Engineer: Which surface of this thioredoxin domain-containing protein does the minibinder cover?

The target sequence is: MIRRALRAAVRDRGGGSIMIPFALPATDGRISRPEDFAQARVFGVIFTCNHCPYAQAWEDRLIRTQRDYADRGVRFVLISANDPARVADDSPERMRTRAQEKAYPFPYLFDETQEVAKAYGATRTPEIFLFDAARVLRYHGAPDDNYEDPGAVRHHYLRDAIEAVLTGATPATAETKPVGCTIKWK

The starting binder is: QLSPEQREQILRYLRSKGEAVARNPGYAEVALRYLGNMLRQGFSEEIVEEAADVFEEAYEEALRRRQ

Predicted starting complex, target first:
């Protein structure tokens, strides 16, 4: 049954990249997994860090977006893969302090081995990977087109992609070039 | 090229979906779409078949445990 249906499903559709599952410690010490968000209609995996000015500039907009869409089944997790030996402000302890100070409405996870970032092909902070209910990639890129001035944003890439996925439409822009600091590899 | 940890996380994820289908039948279509996209993006048939087997086994076990 499953295998016959699987072959039919492969033949019938184009697709996108799957979400690569992970198990990473959040700032509260608990392990977060995608299974914790099984009910989410839209699931965002966002690579970020504390020290990066681009990540800092977009932080409040990401927090607001999570809050605006939480009741519509949108969930984000944030991941830092930066090596704390290269950037002390990106240590797990500093991540915990930042999440508390900013009242993060999403888990903030530490990818110590950097294997999750490598599996996603992530290179920048912030870098967004947005998945639908079947955990197929629907948007990859930057949050919007203007990190410097939220009042001057003309293209709300992340919010537009969320609305498209929530309504069963195709995002008008499915990919943009991430803008940010490079991930600090070991 | 999956690390052993990534392989384990994929299998755990599909087991979790299988366990959930007994309570939420819509997850069967979701799991099939995920597995199909694994094939499209170049995962080996071996890992995809293993993931499908884990999903199906978990679903059948969950059905046996329901009243």
């Amino acid at each position: 049954m499953i295998r016959r249906a699987l072959r039919a499903a492969v033949r019938d559709r184009g697709g996108g990249s799957i979400m690569i599952p992970f198990a990473l410690p959040a700032t509260d010490g608990r392990i977060s997994r995608p299974e914790d968000f099984a009910q989410a209609r839209v699931f965002g995996v966002i690579f970020t860090c504390n020290h990066c000015p681009y990540a800092q500039a977009w932080e409040d907009r990401l927090i607001r977006t999570q809050r605006d869409y939480a009741d519509r089944g949108v969930r984000f997790v944030l991941i830092s893969a930066n090596d704390p030996a290269r950037v002390a402000d990106d240590s797990p302890e500093r991540m915990r302090t930042r999440a508390q100070e900013k009242a993060y409405p999403f888990p903030y996870l530490f990818d110590e081995t950097q294997e999750v970032a490598k599996a996603y092909g992530a290179t920048r902070t912030p870098e967004i990977f947005l998945f639908d209910a079947a955990r197929v990639l629907r948007y990859h890129g930057a949050p919007d087109d203007n990190y410097e001035d939220p009042g001057a944003v003309r293209h709300h890439y992340l919010r537009d992609a969320i609305e498209a996925v929530l309504t069963g439409a195709t995002p008008a822009t499915a990919e943009t070039k991430p803008v940010g600091c490079t991930i600090k590899w070991k | 090229q999956l690390s052993p940890e990534q392989r384990e996380q994929i299998l755990r994820y599909l087991r979790s979906k299988g366990e959930a289908v007994a309570r939420n039948p819509g997850y069967a279509e979701v799991a099939l779409r995920y597995l199909g996209n694994m094939l499209r993006q170049g995962f080996s048939e071996e890992i995809v078949e293993e993931a499908a087997d884990v999903f199906e086994e978990a679903y059948e076990e969950a059905l046996r445990r329901r009243q």

Analyst: It covers the target's first helix, the loop running through I18, M19 and P21, and patches around E35 and D132 to R138. The binder's first two helices make most of the contacts, while its third reaches target I2 and R3. All structures here are computed, as is every verdict on binding. Each step modifies the best design so far, called the parent sequence.

Engineer: We begin with N37Y. Binder N37 rests against target G15 and V136 and hydrogen-bonds to the G16 backbone. What happens?

Analyst: Predicted affinity is much lower, and no reliable pose emerges. Tyrosine may be too bulky this close to the target's backbone.

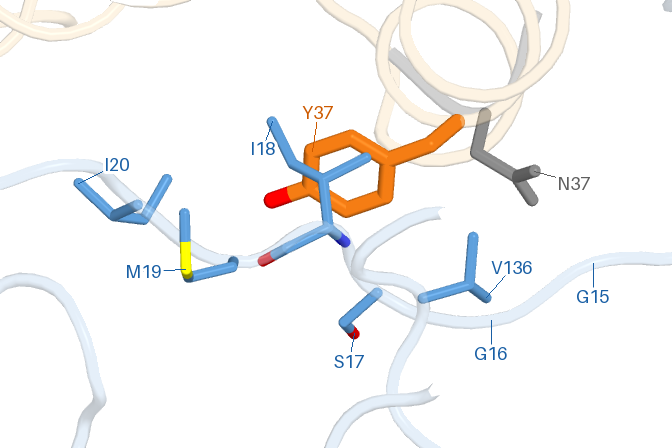
N37Y overlaid on the parent's pose near target G15, G16 and V136, with the old side chain gray, the new one orange and target residues blue. Each close-up shows one of several predicted models, with close polar atoms joined by dashes; a bond that most other predictions lack is treated as absent in the text.

Engineer: What about F55M, in the binder's third helix, where the phenylalanine lies against target I2?

Analyst: It is predicted to weaken binding greatly, leaving the binder's placement uncertain. Flexible methionine may replace the ring poorly, either against the target or within the binder's own fold.

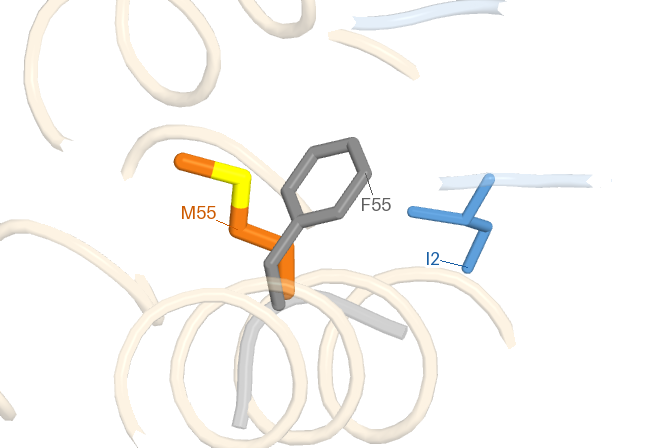
F55M beside target I2.

Engineer: Next door is E56V. That glutamate only grazes target I2.

Analyst: Predicted affinity decreases sharply, again without a dependable pose. So faint a contact doesn't explain this, though valine's low helix propensity could contribute.

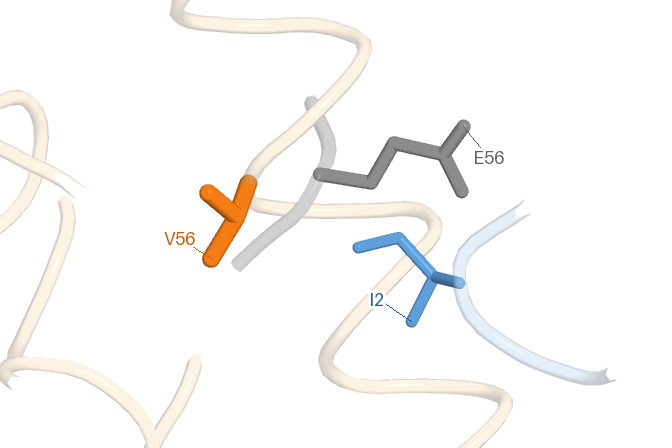
E56V overlaid on the parent's pose near target I2.

Engineer: And K17R, in the first helix, where lysine just reaches target A38?

Analyst: It is predicted to bind more tightly, and becomes the parent sequence. Arginine brushes target A38 and A133. Elsewhere, binder R12 and E49 gain salt bridges to target E35 and R3 respectively, while binder L39 leaves target L6. The benefit may come from a better overall fit.

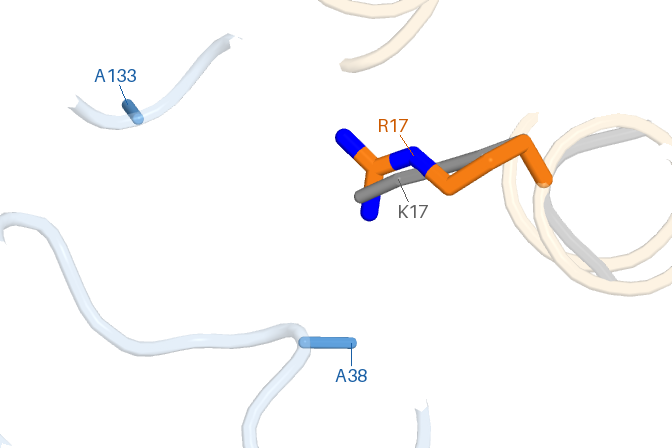
K17R with target A38 and A133.

Engineer: Now Q6L/R33H. Binder Q6 skims target E115 and A119. Binder R33 forms a salt bridge with target D132 and lies on A134, close to the like-charged R138.

Analyst: Predicted affinity is far lower. The leucine makes only glancing contacts, and the histidine rests on target R13, losing D132 and A134. Leaving that patch may be costly, but the two substitutions can't be separated.

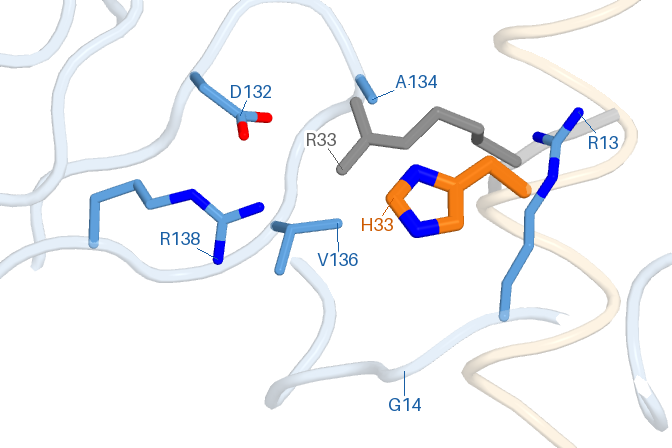
R33H with target R13, D132, A134 and R138.

Engineer: How does I10D/R17V/R33V fare? Binder I10 sits on target P21, R17 brushes target A38 and A133, and R33 pairs with target D132.

Analyst: It is predicted to bind much worse, with no trustworthy pose. A charge facing the nonpolar proline is one plausible cause, and the loss of both long arginines is another.

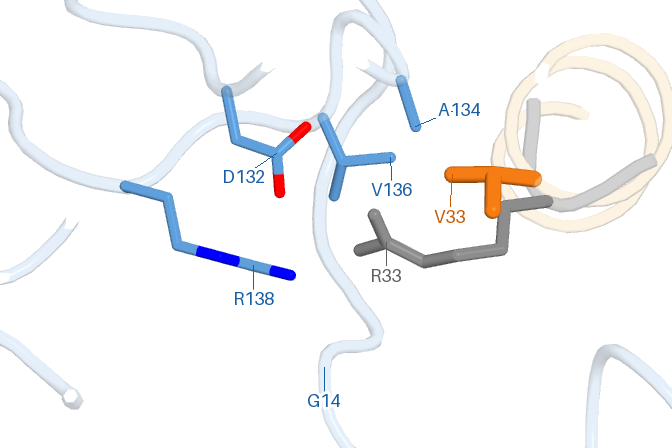
R33V overlaid on the parent's pose near target D132, A134 and R138.

Engineer: Take Q9L/A52I. Binder Q9 lies against target P21 and F22, and A52 hardly reaches target I2 and L6.

Analyst: Predicted affinity increases, so both substitutions are carried forward. Leucine keeps the P21 and F22 contacts, and isoleucine settles onto target L6. Binder E56 gains a salt bridge to target R3 as binder E49 moves off it. Both new side chains probably suit their hydrophobic partners, though their shares are unknown.

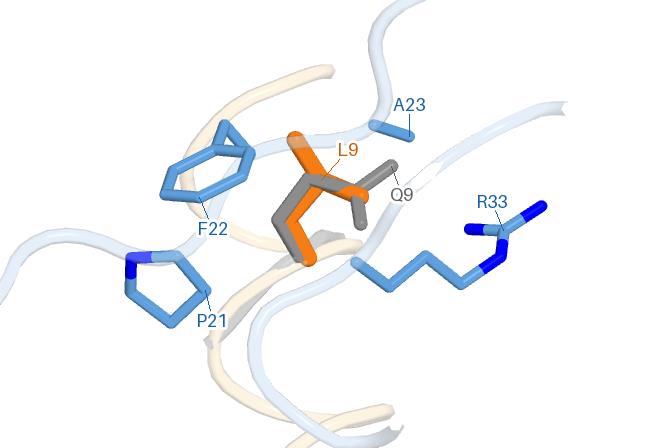
Q9L with target P21, F22, A23 and R33.

Engineer: Then Y13W/A20L/N37A/Q41N. Binder Y13 covers target M19, P21, P34 and E35, while A20 has no steady partner. Binder N37 contacts target G15, G16 and V136, and Q41 touches target S17 and hydrogen-bonds to the I18 backbone.

Analyst: The set is predicted to strengthen binding and joins the parent sequence. Tryptophan keeps the tyrosine's partners, adds target R135 and makes a backbone hydrogen bond to E35. The leucine reaches target A38 and Q39, the alanine touches G15, and the asparagine bonds to the G16 backbone. Binder R17 also hydrogen-bonds to the target's A38 backbone. Broader coverage is a likely reason, but no single substitution can take the credit.

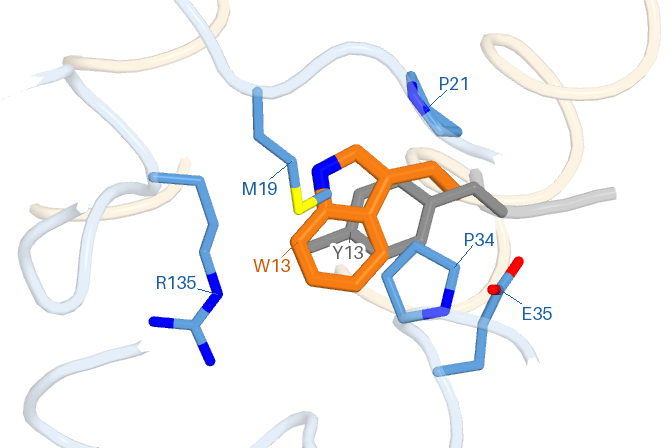
Y13W with target M19, P21, P34, E35 and R135.

Engineer: What of R17K/E29Q/Y34F/E60A? Binder R17 now bonds to the backbone of target A38 and A133, and E29 pairs with target R13. Binder Y34 lies on target I18 and R135 and bonds to the M19 backbone. Binder E60 has no lasting contact.

Analyst: This variant is predicted to bind far more weakly. Lysine only grazes target A38, glutamine loses the salt bridge, and phenylalanine keeps its packing but lacks the hydroxyl for M19. The alanine stays clear of the target. The lost polar links probably add up.

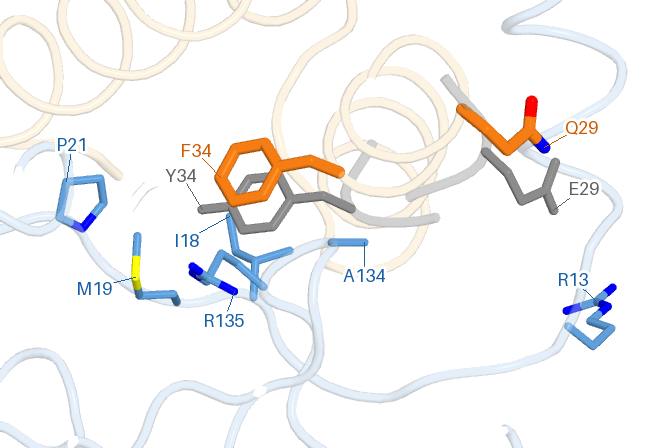
Y34F and E29Q with target R13, I18, M19 and R135.

Engineer: And R17F/E60H, replacing the arginine bonded to target A38 and A133 and that same free glutamate?

Analyst: Predicted affinity is much lower. Phenylalanine scarcely meets target A133, and histidine finds no partner. The ring cannot donate arginine's hydrogen bonds, which is the likelier cause, although an effect of E60H isn't excluded.

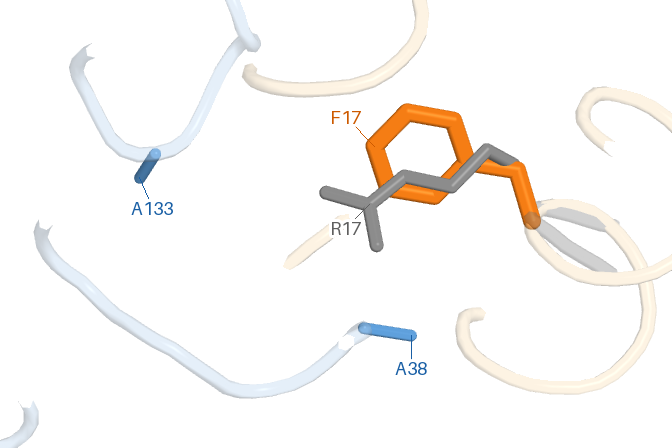
R17F with target A38 and A133.

Engineer: Consider V30Y/D53R. Binder V30 sits against target A133 and A134, and D53 forms a salt bridge with target R3.

Analyst: Predicted affinity decreases steeply, and the pose shifts. Tyrosine lands on target P34, E35 and A38, the new arginine hardly meets R3, and binder L9 comes off target P21 and F22. Turning an attractive charge pair into a repulsive one may drive the shift, but this step alone can't assign blame.

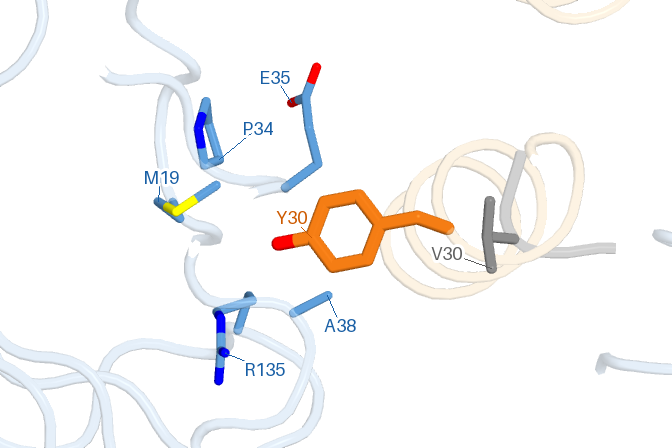
V30Y near target P34, E35 and A38, with the old binder overlaid on the new pose.

Engineer: What does L9Y/V30M/L32Q/R33H do? In that order, the old binder residues contact target P21 and F22, A133 and A134, R13, and D132 and A134.

Analyst: It is predicted to weaken binding severely, and the model settles on no clear pose. With so much of the interface altered at once, the cause stays unresolved.

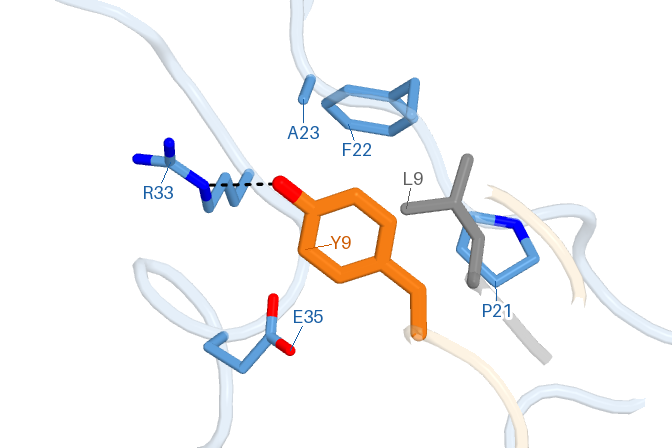
L9Y with target P21, F22, R33 and E35.

Engineer: Next, I10L/G36A/D53N. Binder I10 lies on target P21, G36 skims target V10, R13 and G14, and D53 pairs with target R3.

Analyst: Predicted affinity is essentially unchanged, and the parent sequence stays. Leucine keeps P21, alanine meets target A9, and asparagine only brushes R3. Binder L9 also picks up target A23. Either the salt bridge is dispensable or the added packing offsets its loss.

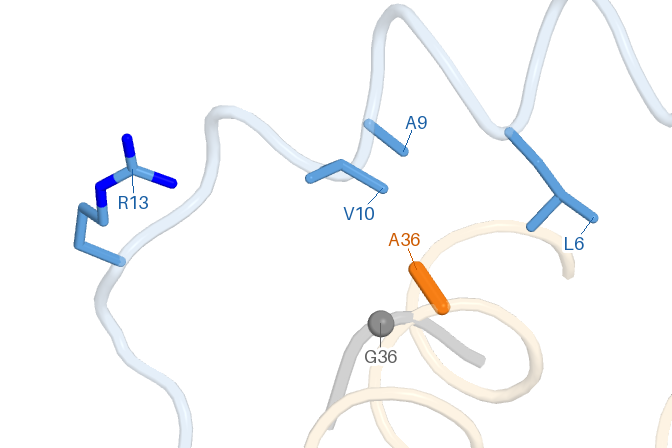
G36A with target L6, A9, V10 and R13.

Engineer: How about I52F alone? The isoleucine rests on target L6 and V10.

Analyst: It is predicted to bind about as well, and isn't adopted. The ring touches target I2, R3 and L6 but gives up V10, apparently an even trade along that helix.

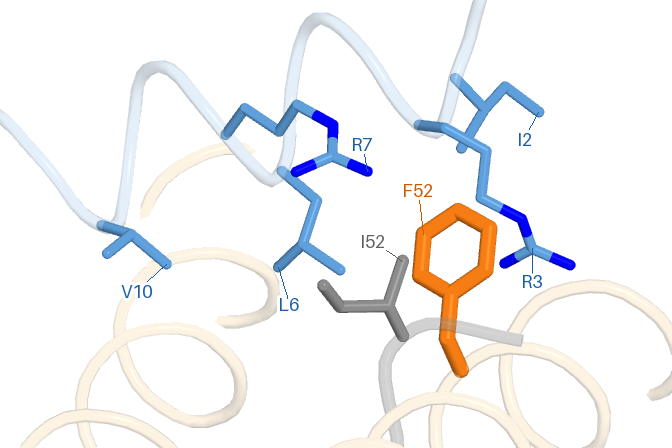
I52F with target I2, R3, L6 and V10.

Engineer: Now I10K/R12W/E29Y/R33D. Binder I10 contacts target P21, and R12 lies against target R33. Binder R12, E29 and R33 form salt bridges with target E35, R13 and D132, respectively.

Analyst: Predicted affinity is far lower, with no credible pose. The substitutions remove those charge pairs and would put lysine on the proline and aspartate near the target's acidic D132. Any of these could contribute.

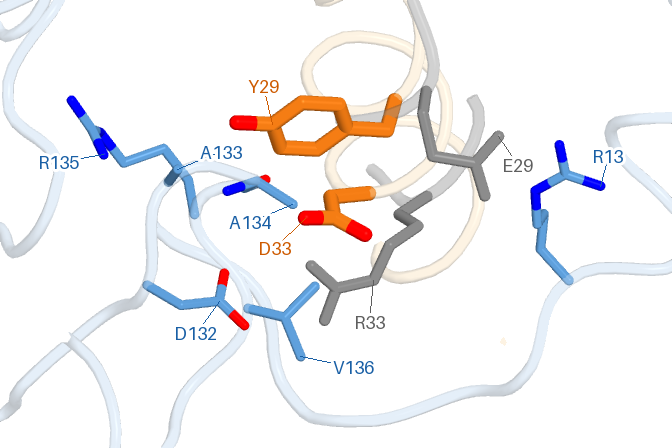
R33D and E29Y overlaid on the parent's pose near target R13, D132 and A134.

Engineer: And L20V/Y34F/L35G/D53Q? Binder L20 touches target A38 and Q39, and Y34 holds target I18, M19 and R135. Binder L35 meets target V10, and D53 pairs with target R3.

Analyst: It is predicted to bind much more weakly, and its placement is unreliable. Smaller side chains would reduce packing, glycine may loosen the helix, and the tyrosine hydroxyl is gone again. None of these effects is isolated.

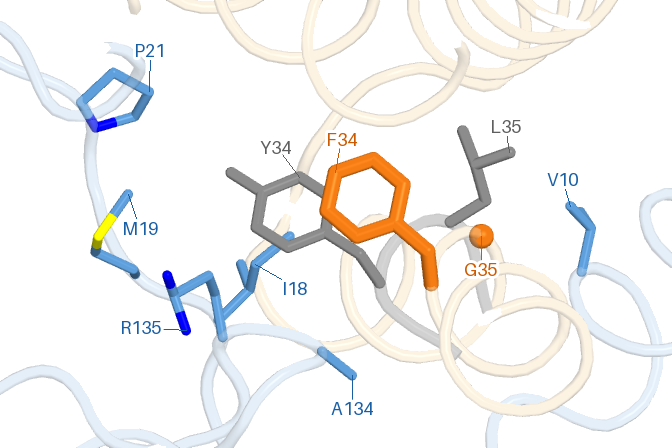
Y34F and L35G with target V10, I18, M19 and R135.

Engineer: Take E5R/V30Y/I52F. Binder E5 has no steady contact, V30 lies against target A133 and A134, and I52 against target L6 and V10.

Analyst: Predicted affinity is higher, and this becomes the parent sequence. Arginine grazes target A23, tyrosine stays on A133 and A134, and phenylalanine lies against R3. Binder R40 gains a hydrogen bond to the target's V10 backbone. Since I52F alone is neutral, the gain probably involves the other substitutions. Tyrosine can evidently fit here, which points toward D53R in the earlier shifted pose.

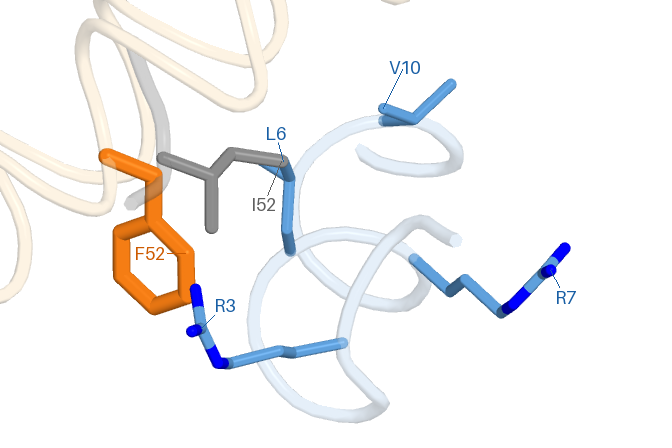
I52F with target R3, L6, R7 and V10.

Engineer: What about R5Q/R33L? Binder R5 just reaches target A23, while R33 now pairs with target D12 and D132 and lies on A134.

Analyst: Predicted affinity holds roughly level, so the parent sequence is retained. Glutamine has no steady partner, and leucine rests on target R13 and A134. The salt bridges therefore seem replaceable in this context, perhaps because leucine preserves the A134 packing and avoids repulsion from target R138.

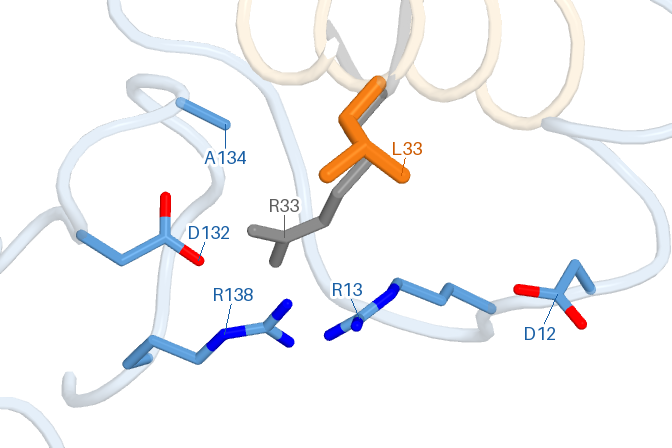
R33L with target D12, R13, D132, A134 and R138.

Engineer: Which design comes out best overall?

Analyst: The one carrying E5R/Q9L/Y13W/K17R/A20L/V30Y/N37A/Q41N/A52F. It is predicted to bind far better than the start, with a confidently modelled interface.

Its sequence is: QLSPRQRELILRWLRSRGELVARNPGYAEYALRYLGAMLRNGFSEEIVEEAFDVFEEAYEEALRRRQ

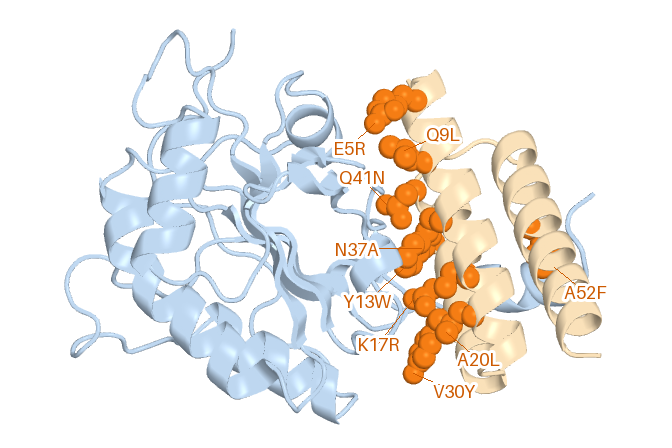
The final complex, with the target pale blue, the binder pale orange and side chains that differ from the start as orange spheres.

Engineer: So what does this target want from a binder?

Analyst: The predictions favor hydrophobic side chains at binder positions 9 and 10, over target P21 and F22, a broad aromatic at 13, and leucine at 20 against target A38 and Q39. They also favor hydrogen bonds to exposed target backbone from binder R17, Y34, R40 and N41. Binder M38 and F43 cover target I18, and Y30 covers target A133 and A134.

Binder position 33 accepts arginine or leucine, and 52 isoleucine or phenylalanine. Position 53 pairs aspartate with target R3, though asparagine is tolerated alongside other changes.

The clearest things to avoid are tyrosine at binder position 37, where small residues fit, methionine at 55 and valine at 56. Less certainly, since they only appear in combinations, the predictions disfavor a charge at 10, arginine at 53, histidine, valine or aspartate at 33, and losing binder R17 or the Y34 hydroxyl.